Fitting a Nanobody to the tRNA Intron Endonuclease Catalytic Domain of Acidilobus

The target is a tRNA intron endonuclease catalytic domain-containing protein from Acidilobus, and the binder is a nanobody. Each chain is numbered straight through from its first residue, not by an antibody scheme.

Target sequence: MPESPSDPYEEAYSLIKEKGDWLGALNALEKRQADFVLFLVYYDLKRRGKRVRLGPRPRTLLLEDRPGKIAEVLVLSEGTIVRPLEIAEWSRLAVSDSHDPVVAVVDESGGVTYYEARTVKELT

Starting nanobody sequence: QVQLQESGGGLVQPGGSLRLSCAASGSPVRLYIIGWYRQPPGKQREWVATITNDDTIQYADSVKGRFAISRDNAKNTVYLQMNDLKPEDTAVYYCNALRLSRVSWGQGTQVTVSS

Predicted complex (target, then binder):
């Protein structure tokens, strides 16, 4: 191979895509101190054909759904305890960076559900 | 917390068939990514097949078209149907369960393909 992978999430994705080796993907992520739950969302988006990279804030990804239209995805696992103001602060920061705020929830089976997390301006 | 037990191994002639079972207890098998791995005599363990919790199935090239993985949620069991068996399929077969970075292994079942 003429190039070494520099992104642990892309390395793990390739192991699954090429070999179906989820255990190998887990081990590769752990060796590079990457987050497996964050990877589950990365994988889900990548297999849907999305352009995905690491986000600017902890536990976030950037998703380019259409050219110039970037979502910032905050990844939470089932059972995670968060303060309401942490979500509000994160959403405000994402909007200030011109990112659409999205929360991804990873359930106990590894399934991923996505929620828009933008402030609602009108409730009529 | 999930416990796995393989069964269905044995001695079979080339061209024969076996069905391996990976019975899960302590947790629903549907919550897990289940993989079959095998370790041939004197060789490193190698990946064989995977069924994910969302029903994505993948096979190693060496078994594609001959092996079929399936899951029966009512019986809490994953199967590996092995057809057209060859001497190079001789190995200890292991199932493994992965959920949110937790890994559980079965004890293995021996498959021997010889004349």
């Amino acid at each position: 191979m003429p190039e070494s992978p520099s992104d642990p999430y892309e390395e793990a994705y390739s192991l699954i895509k090429e070999k179906g080796d989820w255990l190998g993907a887990l081990n590769a992520l752990e060796k590079r101190q990457a987050d497996f739950v964050l990877f589950l969302v990365y994988y889900d988006l990548k297999r849907r054909g999305k352009r995905v990279r690491l986000g600017p804030r902890p536990r976030t990804l950037l998703l380019e759904d259409r050219p110039g239209k970037i979502a910032e995805v905050l990844v939470l696992s089932e059972g995670t305890i968060v303060r309401p103001l942490e979500i509000a602060e994160w959403s405000r920061l994402a909007v200030s960076d011109s990112h659409d705020p999205v929360v991804a929830v990873v359930d106990e089976s590894g399934g991923v559900t996505y929620y828009e997390a933008r402030t609602v301006k009108e409730l009529t | 917390q999930v416990q796995l037990q393989e069964s269905g191994g044995g001695l079979v002639q080339p061209g024969g068939s076996l069905r391996l079972s990976c019975a899960a207890s302590g947790s629903p098998v549907r919550l897990y990514i289940i993989g079959w791995y095998r370790q041939p005599p004197g060789k490193q363990r190698e990946w064989v097949a995977t069924i994910t919790n969302d029903d994505t199935i993948q096979y190693a090239d060496s078994v594609k078209g001959r092996f079929a993985i399936s899951r029966d949620n009512a019986k809490n069991t994953v199967y590996l149907q092995m057809n057209d068996l060859k001497p190079e399929d001789t190995a200890v077969y292991y199932c493994n369960a992965l959920r949110l970075s937790r890994v559980s292994w079965g004890q293995g079942t021996q498959v021997t393909v010889s004349s």

Every structure and every binding outcome described here was computed, not measured at the bench.

The first round made two mutations in the nanobody's first binding loop, CDR1: Arg30Lys and Leu31Thr. Arg30 had no steady contact with the target, while Leu31 lay against target Ser109. The pair was favored by the calculation, and it became the current lead. Lys30 still touched nothing steadily and Thr31 made only a slight contact with Ser109, but the binder's Arg99, in CDR3, now reached Ser109 as well. A plausible reason is that threonine, being smaller and more polar than leucine, sits more easily beside a serine.

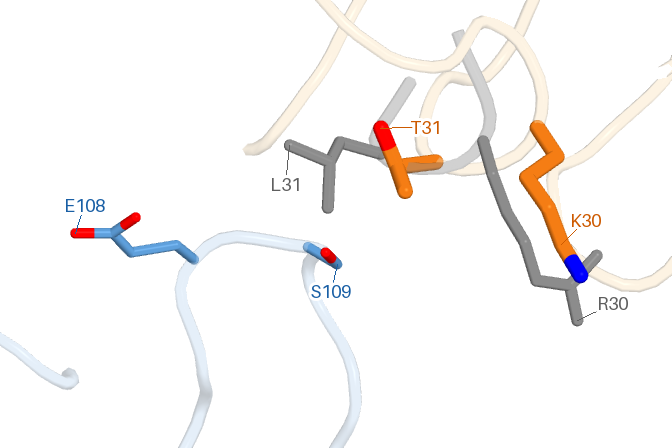
Binder mutations Leu31Thr and Arg30Lys near target residues Glu108 and Ser109, with the old side chains gray, the new ones orange and the target's residues blue. Each close-up shows one of several predicted models, with close polar atoms joined by dashes; the discussion ignores those that don't recur across predictions.

The second round combined Thr31Leu with Ile33Val, both in CDR1. Thr31 grazed target Ser109, and Ile33 rested on the ring of target Trp22. The modelled interface deteriorated, so the current lead stayed. Leu31 again only grazed Ser109, Val33 kept Trp22, and Arg99 lost its contact with Ser109. Valine is smaller than isoleucine and may have covered Trp22 less well, though the two mutations cannot be separated.

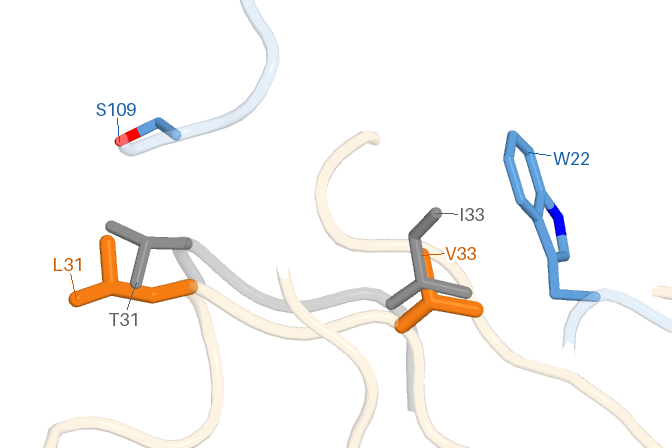
Binder mutations Ile33Val and Thr31Leu near target residues Trp22 and Ser109.

Next came Ile33Phe and Leu98Tyr. Ile33 covered target Trp22, and Leu98, in CDR3, filled a greasy pocket formed by target Trp22, Leu26 and Phe36. The calculation strongly disfavored the pair, and the current lead was kept. No reliable placement of the binder emerged, so the new contacts cannot be read. Two bulky aromatic rings may have been too large for the space that two aliphatic side chains had filled.

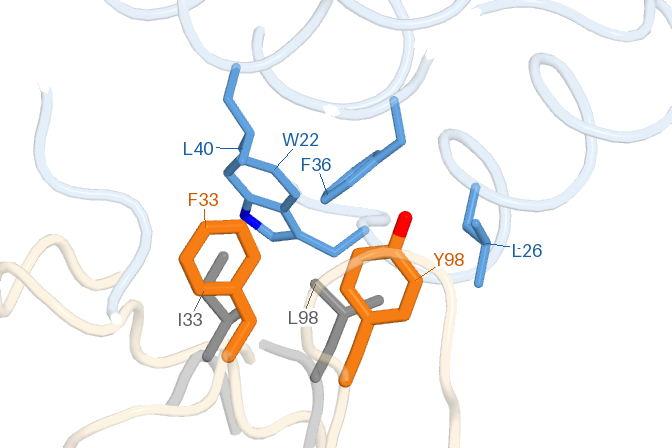
Binder mutations Leu98Tyr and Ile33Phe near target residues Trp22, Leu26, Phe36 and Leu40.

The fourth round tried Ile33Leu with Thr50Ile. Ile33 again met target Trp22, while Thr50, in CDR2, used its side chain to hydrogen-bond to the backbone of target Gly20. The modelled interface became far worse, and the current lead remained. The model gave no dependable contacts for either new residue. Isoleucine has no polar group in its side chain, so the bond to Gly20 could not have been kept, which probably contributed.

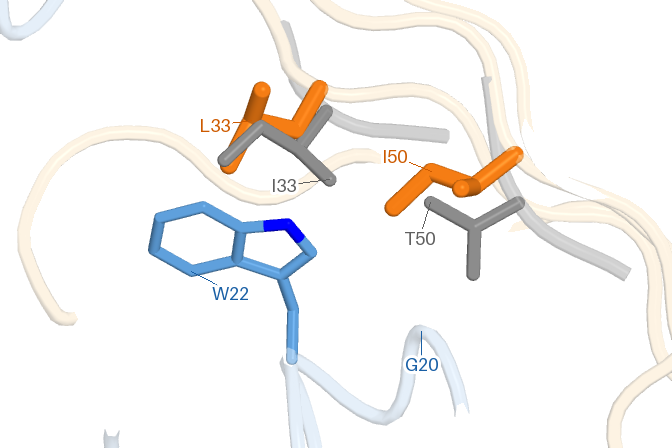
Binder mutations Thr50Ile and Ile33Leu near target residues Gly20 and Trp22.

The fifth round carried three mutations: Thr31Ile, Thr50Met and Arg99Ile. Thr31 grazed target Ser109, Thr50 bonded to the Gly20 backbone, and Arg99 lay against target Glu108 and Ser109. This set was heavily disfavored by the calculation, leaving the current lead in place. Again the binder could not be placed with confidence. Losing a positive charge beside the acidic Glu108 is one likely cost, but the round does not isolate it.

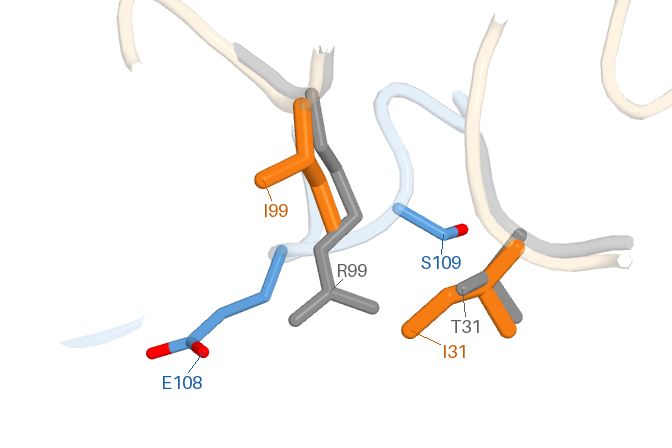
Binder mutations Arg99Ile and Thr31Ile near target residues Glu108 and Ser109.

The sixth round joined Asn53Pro in CDR2 with Leu100Met and Val103Ser in CDR3. Asn53 hydrogen-bonded through its side chain to the backbone of target Ser109, Leu100 touched target Glu108, and Val103 lay on target Leu23. The combination was favored by the calculation and became the current lead. Pro53 gave up the hydrogen bond but rested on Ser109, and Ser103 merely brushed Leu23. Met100 now reached target Val37, Leu40 and Val106 as well as Glu108, while Leu98 lost Leu26 and Phe36. Methionine's long, flexible, apolar side chain probably suits that greasy patch, though the gain belongs to all three mutations together.

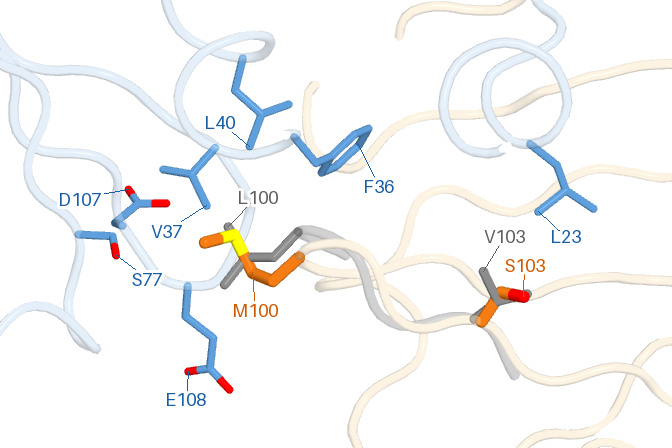
Binder mutations Leu100Met and Val103Ser near target residues Leu23, Phe36, Val37, Leu40, Ser77, Asp107 and Glu108.

The seventh round paired Ile34Met, in CDR1, with Met100Tyr. Ile34 had no steady target contact, and Met100 covered Val37, Leu40, Val106 and Glu108. The modelled interface deteriorated greatly, so the current lead stood. Met34 still made no steady contact. Tyr100 touched Ser77 and Glu108 and hydrogen-bonded to the backbone of Val106, Asp107 and Glu108, but it left Val37 and Leu40. The lost apolar contact may have outweighed the new polar bonds.

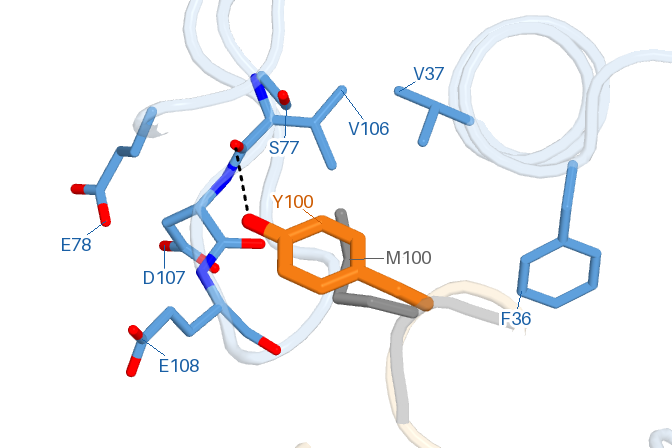
Binder mutation Met100Tyr near target residues Phe36, Val37, Ser77, Glu78, Val106, Asp107 and Glu108.

The eighth round kept the same change at position 100 but with a different partner: Asp55Gly, in CDR2, and Met100Tyr. Asp55 had no steady contact, and Met100 held the greasy patch as before. The pair was disfavored by the calculation, and the current lead did not change. Gly55 also touched nothing steadily, while Tyr100 lay on Ser77, Asp107 and Glu108 and bonded to the same three backbone positions. Once more the ring had missed Val37 and Leu40, a likely weakness.

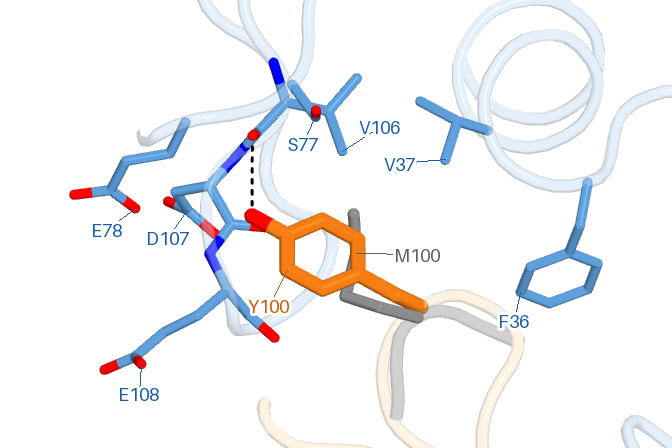
Binder mutation Met100Tyr, from the round that also carried Asp55Gly, near target residues Phe36, Val37, Ser77, Glu78, Val106, Asp107 and Glu108.

The ninth round set Met100Tyr beside Arg102Asp, both in CDR3. Met100 covered the patch already described, and Arg102 had no steady target contact. The modelled interface improved, and this design became the current lead. Tyr100 now lay against Phe36, Val37, Leu40, Ser77, Val106 and Glu108 and hydrogen-bonded to the backbone of Glu78. Leu98 regained Leu26 and Phe36, although Arg99 no longer lay along Glu108 and Ser101 lost Phe36. Tyrosine seems to pay when its ring stays on the greasy patch. Asp102 touched nothing steadily, so the contacts do not explain its part.

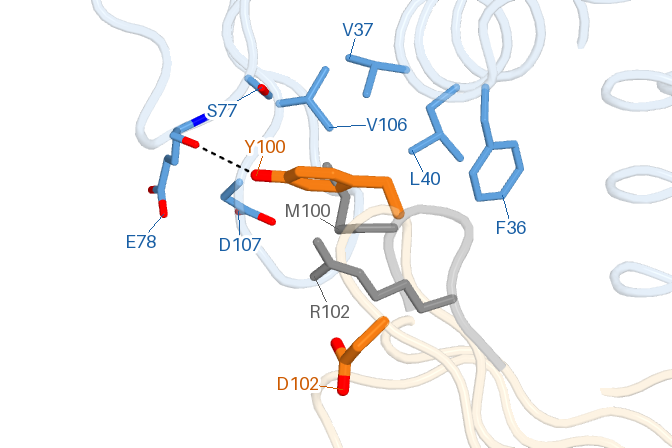
Binder mutations Met100Tyr and Arg102Asp near target residues Phe36, Val37, Leu40, Ser77, Glu78, Val106 and Asp107.

The tenth round tested Ile33Pro, Thr52Ile and Tyr100Arg. Ile33 covered Trp22, Thr52, in CDR2, grazed the same tryptophan, and Tyr100 held its broad contact and its bond to Glu78. The calculation disfavored the set by a wide margin, so the current lead was retained. No trustworthy arrangement was found. Arginine's charge is probably a poor match for Phe36, Val37 and Leu40, though the other two mutations may share the blame.

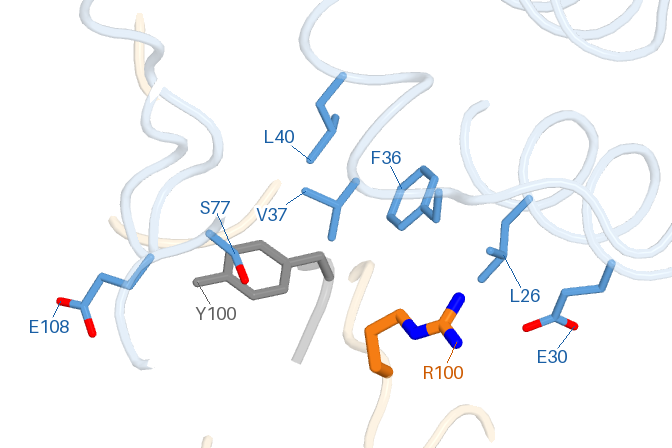
Binder mutation Tyr100Arg, laid onto the earlier design's position, near target residues Leu26, Glu30, Phe36, Val37, Leu40, Ser77 and Glu108.

The eleventh round brought Thr31Leu, Leu98Ile and Tyr100Leu. Thr31 now lay on target Glu108 and Ser109, Leu98 filled the pocket of Trp22, Leu26 and Phe36, and Tyr100 was placed as before. The modelled interface was much worse, and the current lead held. Leu31 only skimmed its two neighbors, Ile98 exchanged Leu26 for Leu23, and Leu100 kept Glu108 alone. Without tyrosine's ring and hydroxyl, leucine probably could not replace that wide contact.

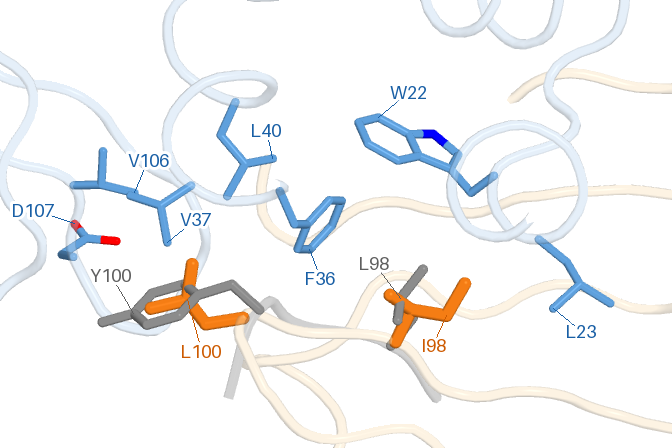
Binder mutations Tyr100Leu and Leu98Ile near target residues Trp22, Leu23, Phe36, Val37, Leu40, Val106 and Asp107.

The twelfth round paired Ile33Leu with Asp54Pro. Ile33 rested on Trp22, and Asp54, in CDR2, formed a salt bridge with target Arg47. The pair was strongly disfavored by the calculation; the current lead survived. Leu33 still met Trp22, but Pro54 had no steady contact. The loss of the charge pairing with Arg47 is the likeliest visible cause.

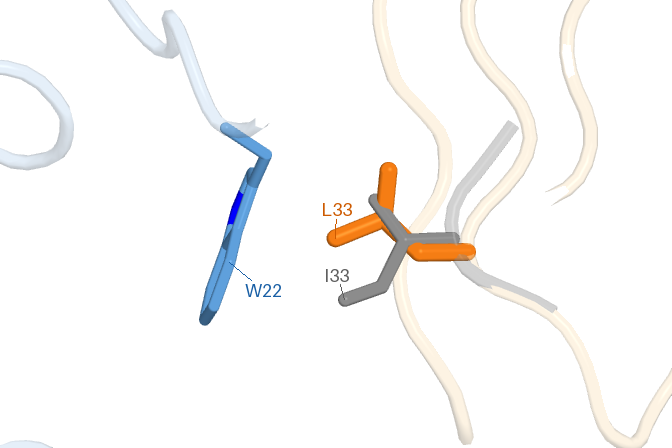
Binder mutation Ile33Leu near target residue Trp22.

The thirteenth round changed Thr52Trp and Gln58Leu, both in or beside CDR2. Thr52 grazed Trp22, while Gln58 lay on Gly20 and hydrogen-bonded to the backbone of target Ile16. The modelled interface deteriorated sharply, and the current lead was unchanged. Neither new residue could be placed reliably. Leucine cannot make glutamine's side-chain hydrogen bond, which may explain part of the loss.

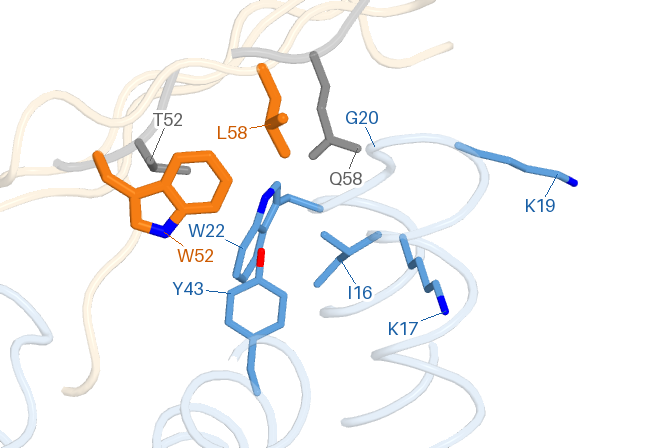
Binder mutations Gln58Leu and Thr52Trp near target residues Ile16, Lys17, Lys19, Gly20, Trp22 and Tyr43.

In the fourteenth round the mutations were Ile33Gln and Tyr100Lys. Ile33 covered Trp22, and Tyr100 spanned the greasy patch and bonded to Glu78. The calculation placed this variant far below the current lead, which stayed. Gln33 kept Trp22, and Lys100 gained a salt bridge with Glu108 and hydrogen bonds to the backbone there and at Val106, but lost Phe36, Ser77 and the Glu78 bond. Extra polar contacts did not rescue the design, perhaps because lysine's charge is costly beside apolar side chains.

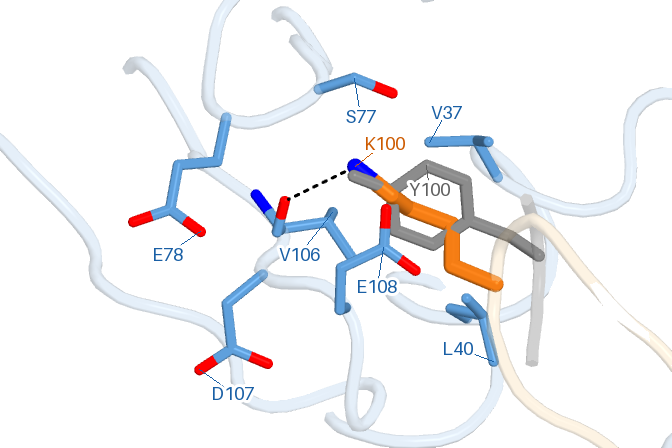
Binder mutation Tyr100Lys near target residues Val37, Leu40, Ser77, Glu78, Val106, Asp107 and Glu108.

The fifteenth round replaced two apolar residues, Ile33Thr and Leu98Thr. They had covered Trp22 and filled the Trp22, Leu26 and Phe36 pocket, respectively. The pair was disfavored by a large margin, and the current lead remained. Thr33 still touched Trp22, but Thr98 only skimmed Leu23 and Leu26, and Tyr100 lost its bond to Glu78. Threonine is probably too small and polar to fill the pocket as leucine does.

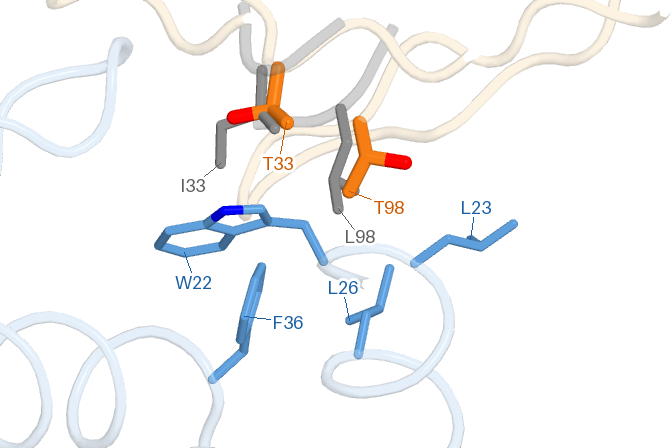
Binder mutations Leu98Thr and Ile33Thr near target residues Trp22, Leu23, Leu26 and Phe36.

The sixteenth round combined Asp54Val with Asn96His and Leu98Phe in CDR3. Asp54 paired with Arg47, Asn96 grazed Leu23, and Leu98 filled its pocket. The modelled interface worsened greatly, leaving the current lead as it was. The whole binder shifted: Val54 made no steady contact, His96 lay on Leu23, Phe98 kept Leu26 and Phe36 but lost Trp22, and Tyr100 lost Phe36, Val106 and its Glu78 bond. Valine's lack of charge, which rules out the salt bridge, is one likely cause.

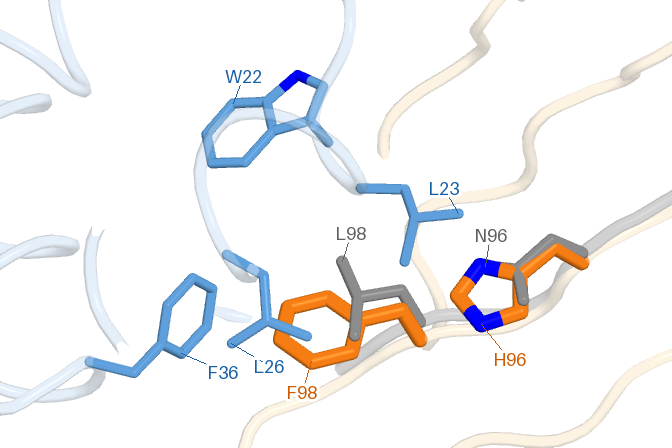
Binder mutations Leu98Phe and Asn96His near target residues Trp22, Leu23, Leu26 and Phe36.

The seventeenth round made Pro53Asp, Asp54Glu and Arg99Leu. Pro53 rested on Ser109, Asp54 paired with Arg47, and Arg99 formed a salt bridge with Glu108. The calculation strongly disfavored the set, so the current lead was not replaced. The binder had no dependable placement. Leucine cannot pair with Glu108, a probable cost, although the effects of the three mutations remain tangled.

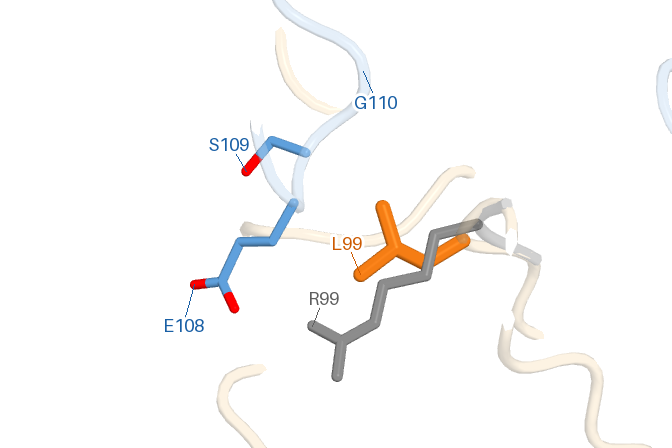
Binder mutation Arg99Leu, laid onto the earlier design's position, near target residues Glu108, Ser109 and Gly110.

The best design overall was the one from the ninth round. It differs from the start by Arg30Lys, Leu31Thr, Asn53Pro, Leu100Tyr, Arg102Asp and Val103Ser, and the calculation favored it over the start by a large margin.

Final nanobody sequence: QVQLQESGGGLVQPGGSLRLSCAASGSPVKTYIIGWYRQPPGKQREWVATITPDDTIQYADSVKGRFAISRDNAKNTVYLQMNDLKPEDTAVYYCNALRYSDSSWGQGTQVTVSS

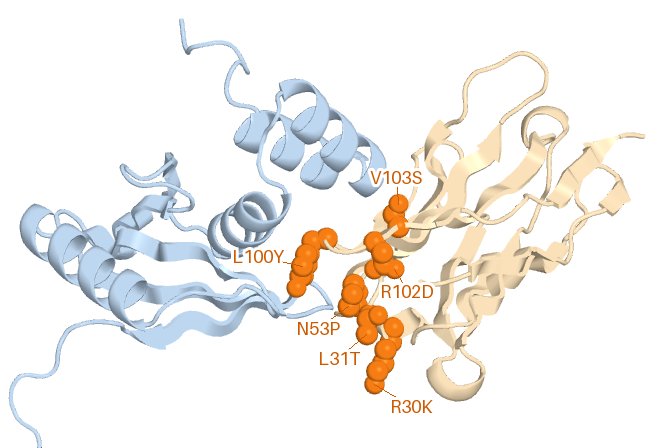
The whole final complex, with the target pale blue, the binder pale orange and the side chains that differ from the start shown as orange spheres.

Taken together, the predictions favor a binder that covers this target's greasy surface and pairs with the charges around it. Binder position 98 wants leucine against Trp22, Leu26 and Phe36; tyrosine, isoleucine, threonine and phenylalanine all appeared in disfavored sets. Position 33 wants isoleucine on Trp22, since every replacement tried there fared worse, though never alone. Position 100 favors tyrosine spread over Phe36, Val37 and Leu40, but only in the right setting: it was favored beside Asp102 and disfavored with two other partners. Leucine, lysine and arginine there are best avoided.

At the edges, the predictions favor Asp54 facing Arg47 and Arg99 facing Glu108, and uncharged replacements at either position are a risk. Thr50 and Gln58 are worth keeping for their side-chain bonds to the backbone of Gly20 and Ile16. Near Ser109, threonine at 31 and proline at 53 belong to the favored design, but their separate worth is unproven, because nearly every lesson here comes from mutations made together.